# Designing a minibinder for a LytR/AlgR regulator

The binder covers the face and edge of a β-sheet in a LytR/AlgR family response regulator transcription factor from Emticicia. The surface combines a hydrophobic patch, flanking charges and a strand with backbone available for hydrogen bonding.

Target sequence: MKTIENIHVGSRTYVPPETIVMIQSDANYSLIYLVNGQKFIVSTCLKILEKRFAVINSFARVHKSFLVNLDYFKSYQEGHFLLENDLICIVSRRKFKRLREDNRVNLLND

Starting binder: LTERDLETLMRRIFRLSRIVMRLYREEQRRGENNLIPVAFPVSGPEGGAEEEPPGGPVVHIEVRTPEEFMRKAMEAYRRARRALAAQ

Predicted structure:
Amino acid sequence: MKTIENIHVGSRTYVPPETIVMIQSDANYSLIYLVNGQKFIVSTCLKILEKRFAVINSFARVHKSFLVNLDYFKSYQEGHFLLENDLICIVSRRKFKRLREDNRVNLLND
Amino acid sequence: LTERDLETLMRRIFRLSRIVMRLYREEQRRGENNLIPVAFPVSGPEGGAEEEPPGGPVVHIEVRTPEEFMRKAMEAYRRARRALAAQ
Repeated sequence: MKTIENIHVGSRTYVPPETIVMIQSDANYSLIYLVNGQKFIVSTCLKILEKRFAVINSFARVHKSFLVNLDYFKSYQEGHFLLENDLICIVSRRKFKRLREDNRVNLLND
Repeated sequence: LTERDLETLMRRIFRLSRIVMRLYREEQRRGENNLIPVAFPVSGPEGGAEEEPPGGPVVHIEVRTPEEFMRKAMEAYRRARRALAAQ
């Protein structure tokens, strides 16, 4: 069994990327929000994590403070993504338009 | 391990305690009290530029409250200070 699905998120912590809803920058630390509702803090900055998650097609850096797993995208309203677990992040209208044009977000009938 | 490392570790602990406070308040708002895992290095610069895997020791703690975080983080700080004194 290969565990390439687990990504090093810093401080010897490895996480399956499919369990991550979003990663938020707070100063030089990253807050990782999991689909099960757990949150944890690592000392690796978002710039580094963006590079590590670049190989995973569902992840997108949508704002200087947010790296998002688009598999958990629900809707876009007033400059914000609504994600699984009622999580909200900032996404500019221009960035959202580009994600739609690249078929990176699926429009729901909601 | 240097005195500068310990000064940086102390700043790291205070910065992390503020983040833990914010997450703790969010848990209370949701009516929950889940454990918050926190991992941070003992040495090296404050935040950010960690490569895989880090070369030095790392503290891993799980806490439910900011008070618990500070208690456990200060234990780690005291261990690091003793290690510096033993060099």

The binder's first helix lies across target Y29, L31 and I41, with salt bridges to target D26 and K39. Its first strand pairs with the target backbone at I41.

All structures and outcomes here come from computational prediction, and none from experiment. Each candidate carries binder mutations and is compared with the reference, the best design so far.

## The helix and the paired strand

R12→Y with E46→Q scores below the reference. Binder R12 rests against target Y29, while binder E46 only grazes target N28 and Y29. The candidate has no reliable placement, so neither new side chain can be judged separately.

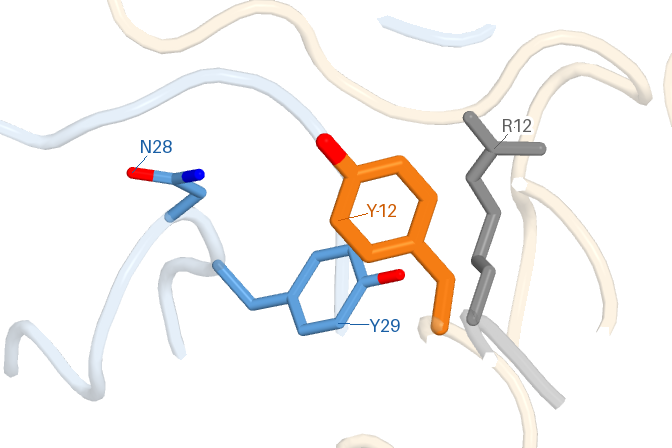
R12→Y near target N28 and Y29, with the old side chain gray, the new one orange and target residues blue. These views use one predicted model apiece and draw its polar contacts as dashes; the text counts only contacts that most of the models share.

E26→R with E27→D also scores lower, and its binding mode is uncertain. In the reference, binder E27 forms a salt bridge with target K39, which binder E26 skims. An arginine near that lysine could be repelled, though the shorter acid may also matter.

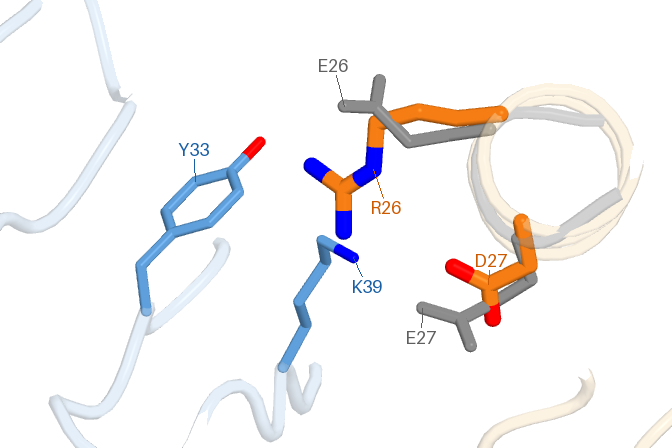
E26→R and E27→D laid onto the earlier pose, beside target Y33 and K39.

M10→K with A39→S scores level with the reference. Binder M10 has no lasting target contact, and binder A39 bonds to target I41 through its backbone. Serine could preserve that pairing, but the candidate's placement is too doubtful to tell.

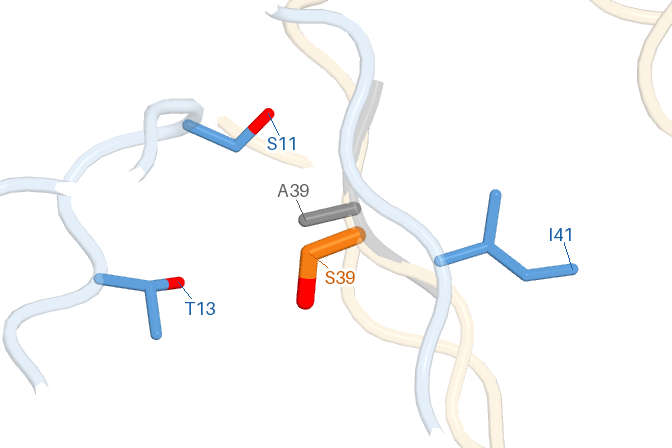
A39→S near target S11, T13 and I41.

A39→D with R79→E scores above the reference and replaces it. Binder D39 keeps the backbone pairing with target I41 and adds a hydrogen bond to target T13, whose hydroxyl suits a carboxylate. Position 79, in the binder's second helix, has no steady target contact before or after. The new bond may help, but the two mutations' contributions are not separated.

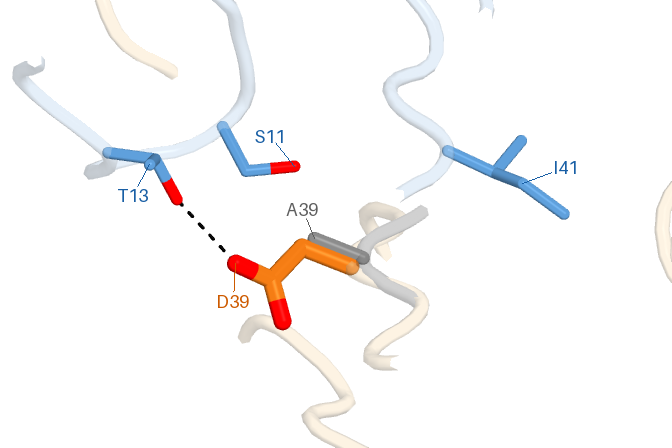
A39→D beside target S11, T13 and I41.

## Around the hydrophobic patch

L16→W with I19→F falls far below the reference, with no dependable pose. Binder L16 leans on target Y29, and binder I19 nestles among target D26, Y29, L31 and I41. Aromatic rings are hydrophobic too, but this pair probably crowds a space fitted to smaller side chains.

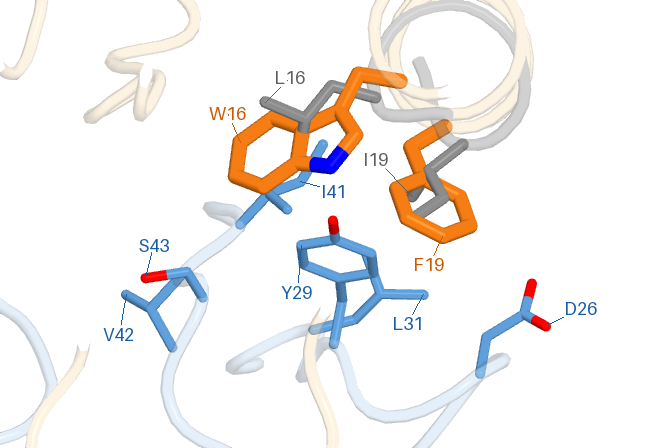
L16→W and I19→F over target D26, Y29, L31 and I41.

R12→M with G48→D scores below the reference. Methionine retains arginine's contact with target Y29. Binder loop position 48 shifts from brushing target S43 and I48 to brushing target I48 and R52, without forming a salt bridge. These small differences do not explain the decline.

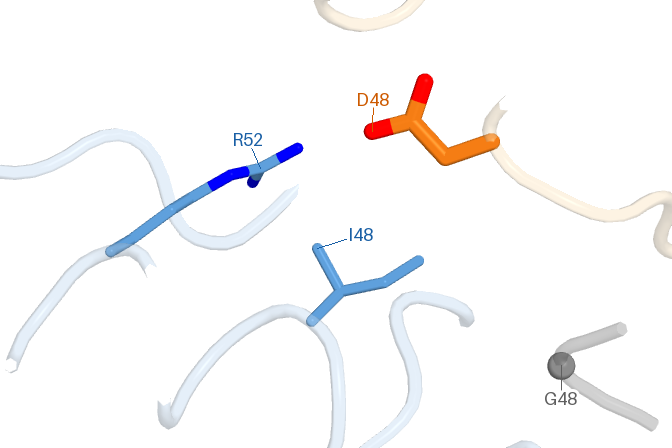
G48→D near target I48 and R52, with the old binder laid onto the new pose.

E27→W alone scores far lower. It removes the acid that pairs with target K39, and the candidate has no trustworthy placement. The bulky ring seems a poor substitute for a polar partner to lysine.

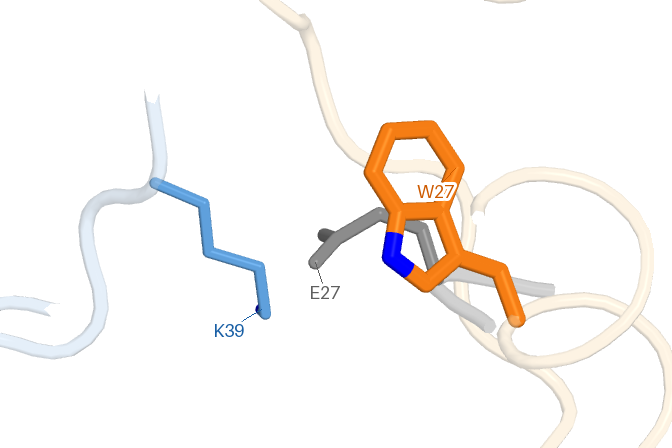
E27→W beside target K39.

I19→A with R30→K comes in below the reference, again without a settled pose. Alanine would leave much of isoleucine's space on the hydrophobic patch empty, a plausible cost. However, lysine also replaces binder R30, which bonds to the backbone of target N85 and sits near the like charge of target K39.

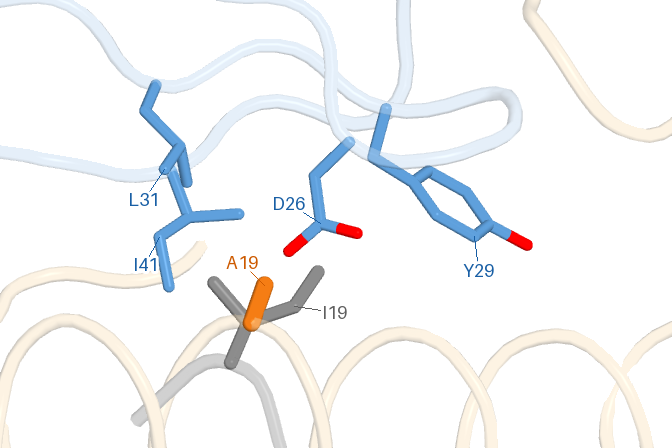
I19→A over target D26, Y29, L31 and I41.

## The strand edge and its surroundings

V38→D with F40→E scores far below the reference and cannot be placed with confidence. Both lie in the binder's first strand, where V38 presses against target I41 and F40 lightly meets target S11. Acids here could spoil both the hydrophobic contact and the binder's own fold.

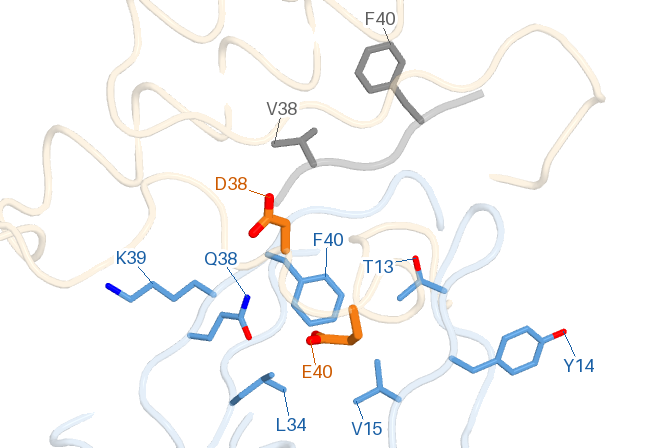
V38→D and F40→E laid onto the earlier pose, near target T13, Y14, K39 and F40.

R12→F with R30→E also lands far below. An acid at binder position 30 might complement target K39, but it gives up arginine's bond to target N85 and comes near the acidic target D86. Phenylalanine also alters the side chain facing target Y29. With no reliable pose, the cause stays open.

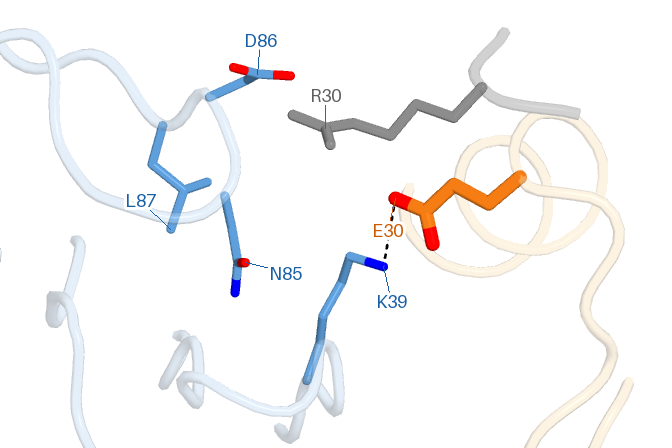
R30→E near target K39, N85, D86 and L87.

P53→Q scores about the same as the reference. Neither residue at this binder loop position holds a steady target contact, which fits the unchanged result.

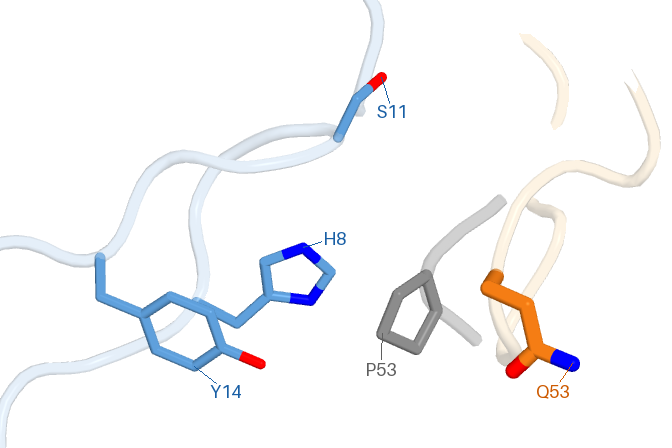
P53→Q near target H8, S11 and Y14.

## The helix end and target K39

L23→Y with E52→A drops far below the reference, leaving the pose unresolved. Binder L23 fits against target L31, K39 and I41, whereas binder E52 is only loosely near target H8 and R52. Crowding by tyrosine is the likelier explanation, though it is not isolated.

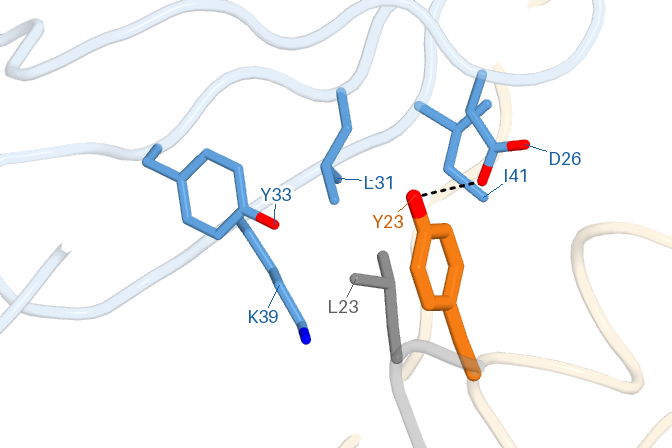
L23→Y among target D26, L31, Y33, K39 and I41.

E27→W with R30→M scores far lower and has no credible placement. It removes the side chains that bond to target K39 and N85. Tryptophan alone already causes a large drop, and removing the positive charge at binder position 30 does not rescue it.

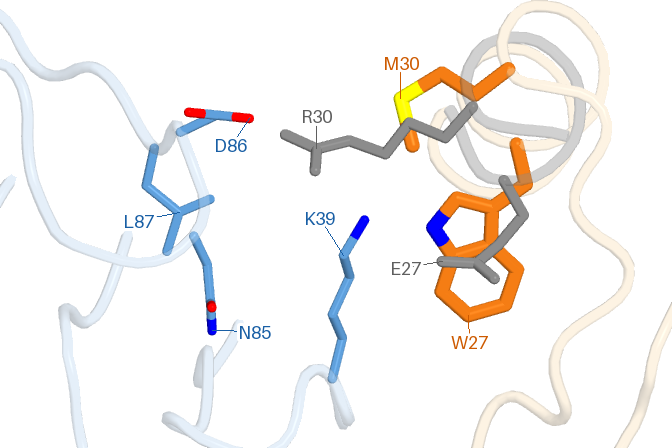
E27→W and R30→M near target K39, N85, D86 and L87.

E27→D by itself matches the reference. The shorter acid keeps the salt bridge to target K39, although binder L23 loses touch with that lysine. This suggests that E26→R is the more costly half of the earlier pair, albeit on a different reference.

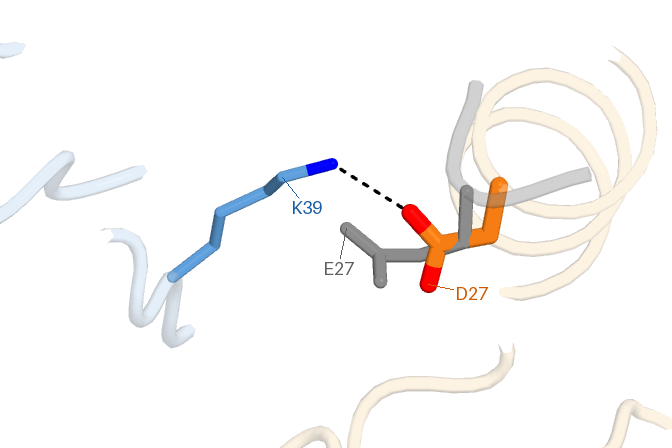
E27→D beside target K39.

L16→V with R30→K scores roughly level. Valine keeps the contact with target Y29 and adds target I41. Lysine stays near target K39 but loses the bond to target N85, and binder L23 again parts from target K39. Binder loop residues E46 and G47 gain hydrogen bonds to target N28, S43 and C45, with no net benefit. Since R30→K is tolerated here, I19→A more likely explains that earlier pair's decline.

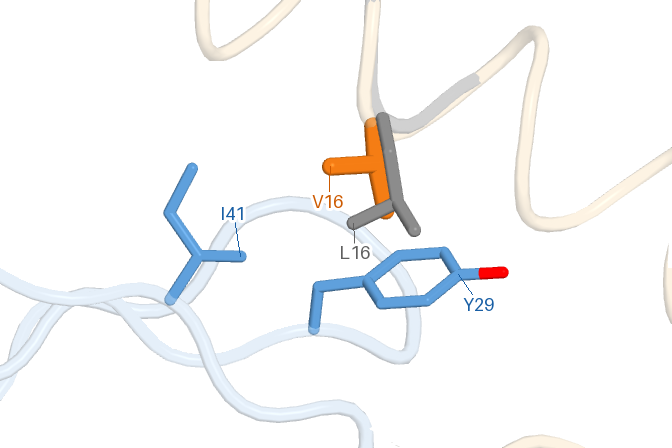
L16→V beside target Y29 and I41.

## Backbone pairing along target G37 to I41

P37→R scores far above the reference and takes its place. Like proline, binder R37 contacts target F40 and pairs with the backbone of target I41. It adds a backbone hydrogen bond with target K39 and a hydrogen bond to target T13. Nearby, binder N34 settles against target G37, binder L35 meets target Q38 and pairs with target K39, and binder R30 moves away from that lysine's charge.

Proline lacks the backbone NH that a strand uses to donate a hydrogen bond. Supplying one probably lets the pairing extend, so the gain may owe as much to losing proline as to adding arginine.

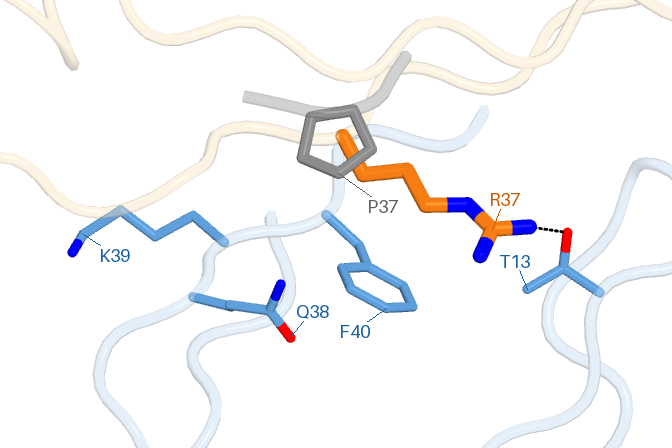
P37→R alongside target T13, Q38, K39 and F40.

D39→N scores on a par with the new reference. Asparagine keeps the bonds to target T13 and I41, and its backbone adds one to target S11. Binder R30 and H60 gain bonds to the backbones of target D86 and S11, respectively. The negative charge appears dispensable, and the extra bonds bring no clear advantage.

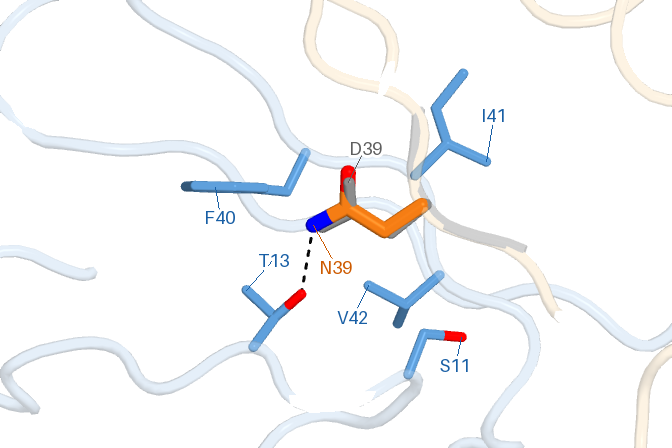
D39→N near target S11, T13, F40 and I41.

E27→Q with D39→A scores above the reference and is carried forward. Glutamine trades the salt bridge for a hydrogen bond and close contact with target K39, while binder E32 now supplies a salt bridge to that lysine. Alanine gives up the bond to target T13 but touches target F40 and retains the pairing with target I41. Binder N34 and H60 gain bonds to the backbones of target G37 and S11, respectively, and binder I36 loses contact with target I41. Neither mutation can be credited alone, but the result shows that aspartate at binder position 39 is not essential.

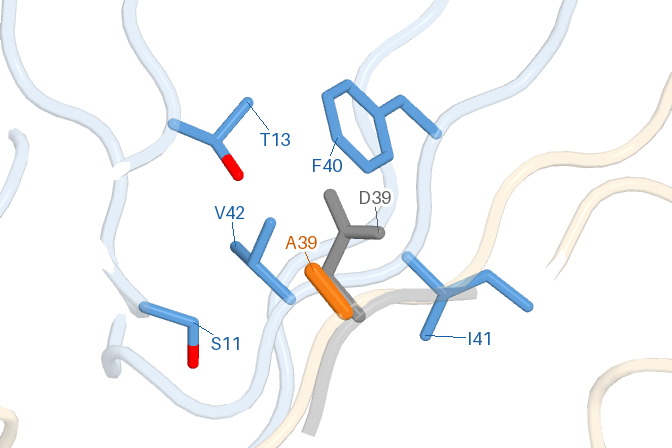
D39→A near target S11, T13, F40 and I41.

## What the target asks of a binder

This last candidate is the best overall and scores far above the start, with a confidently predicted interface. It carries E27→Q, P37→R and R79→E, with position 39 back to alanine.

Final binder: LTERDLETLMRRIFRLSRIVMRLYREQQRRGENNLIRVAFPVSGPEGGAEEEPPGGPVVHIEVRTPEEFMRKAMEAYREARRALAAQ

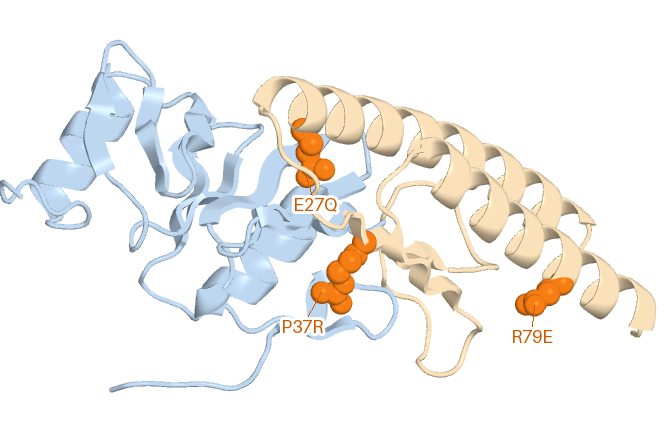
The final complex, with the target pale blue, the binder pale orange and side chains that differ from the start as orange spheres.

The predictions favor a binder whose residues 35 to 39 pair with the target backbone at K39 and I41. The clearest gain comes from arginine in place of proline at binder position 37. Position 38 appears to need a hydrophobic side chain, while 39 accepts alanine, aspartate or asparagine.

Over target Y29, L31 and I41, they favor medium aliphatic side chains: leucine or valine at binder position 16, isoleucine at 19 and leucine at 23. Target K39 suits a polar partner at binder position 27, whether glutamate, aspartate or, with binder E32 nearby, glutamine. Binder R12 against target Y29 is worth keeping, as is the unvaried salt bridge from binder R22 to target D26.

The predictions weigh most directly against tryptophan at binder position 27. On evidence from paired mutations, they also disfavor aromatics at 12, 16, 19 and 23, alanine at 19, arginine at 26, and acids at 38 and 40.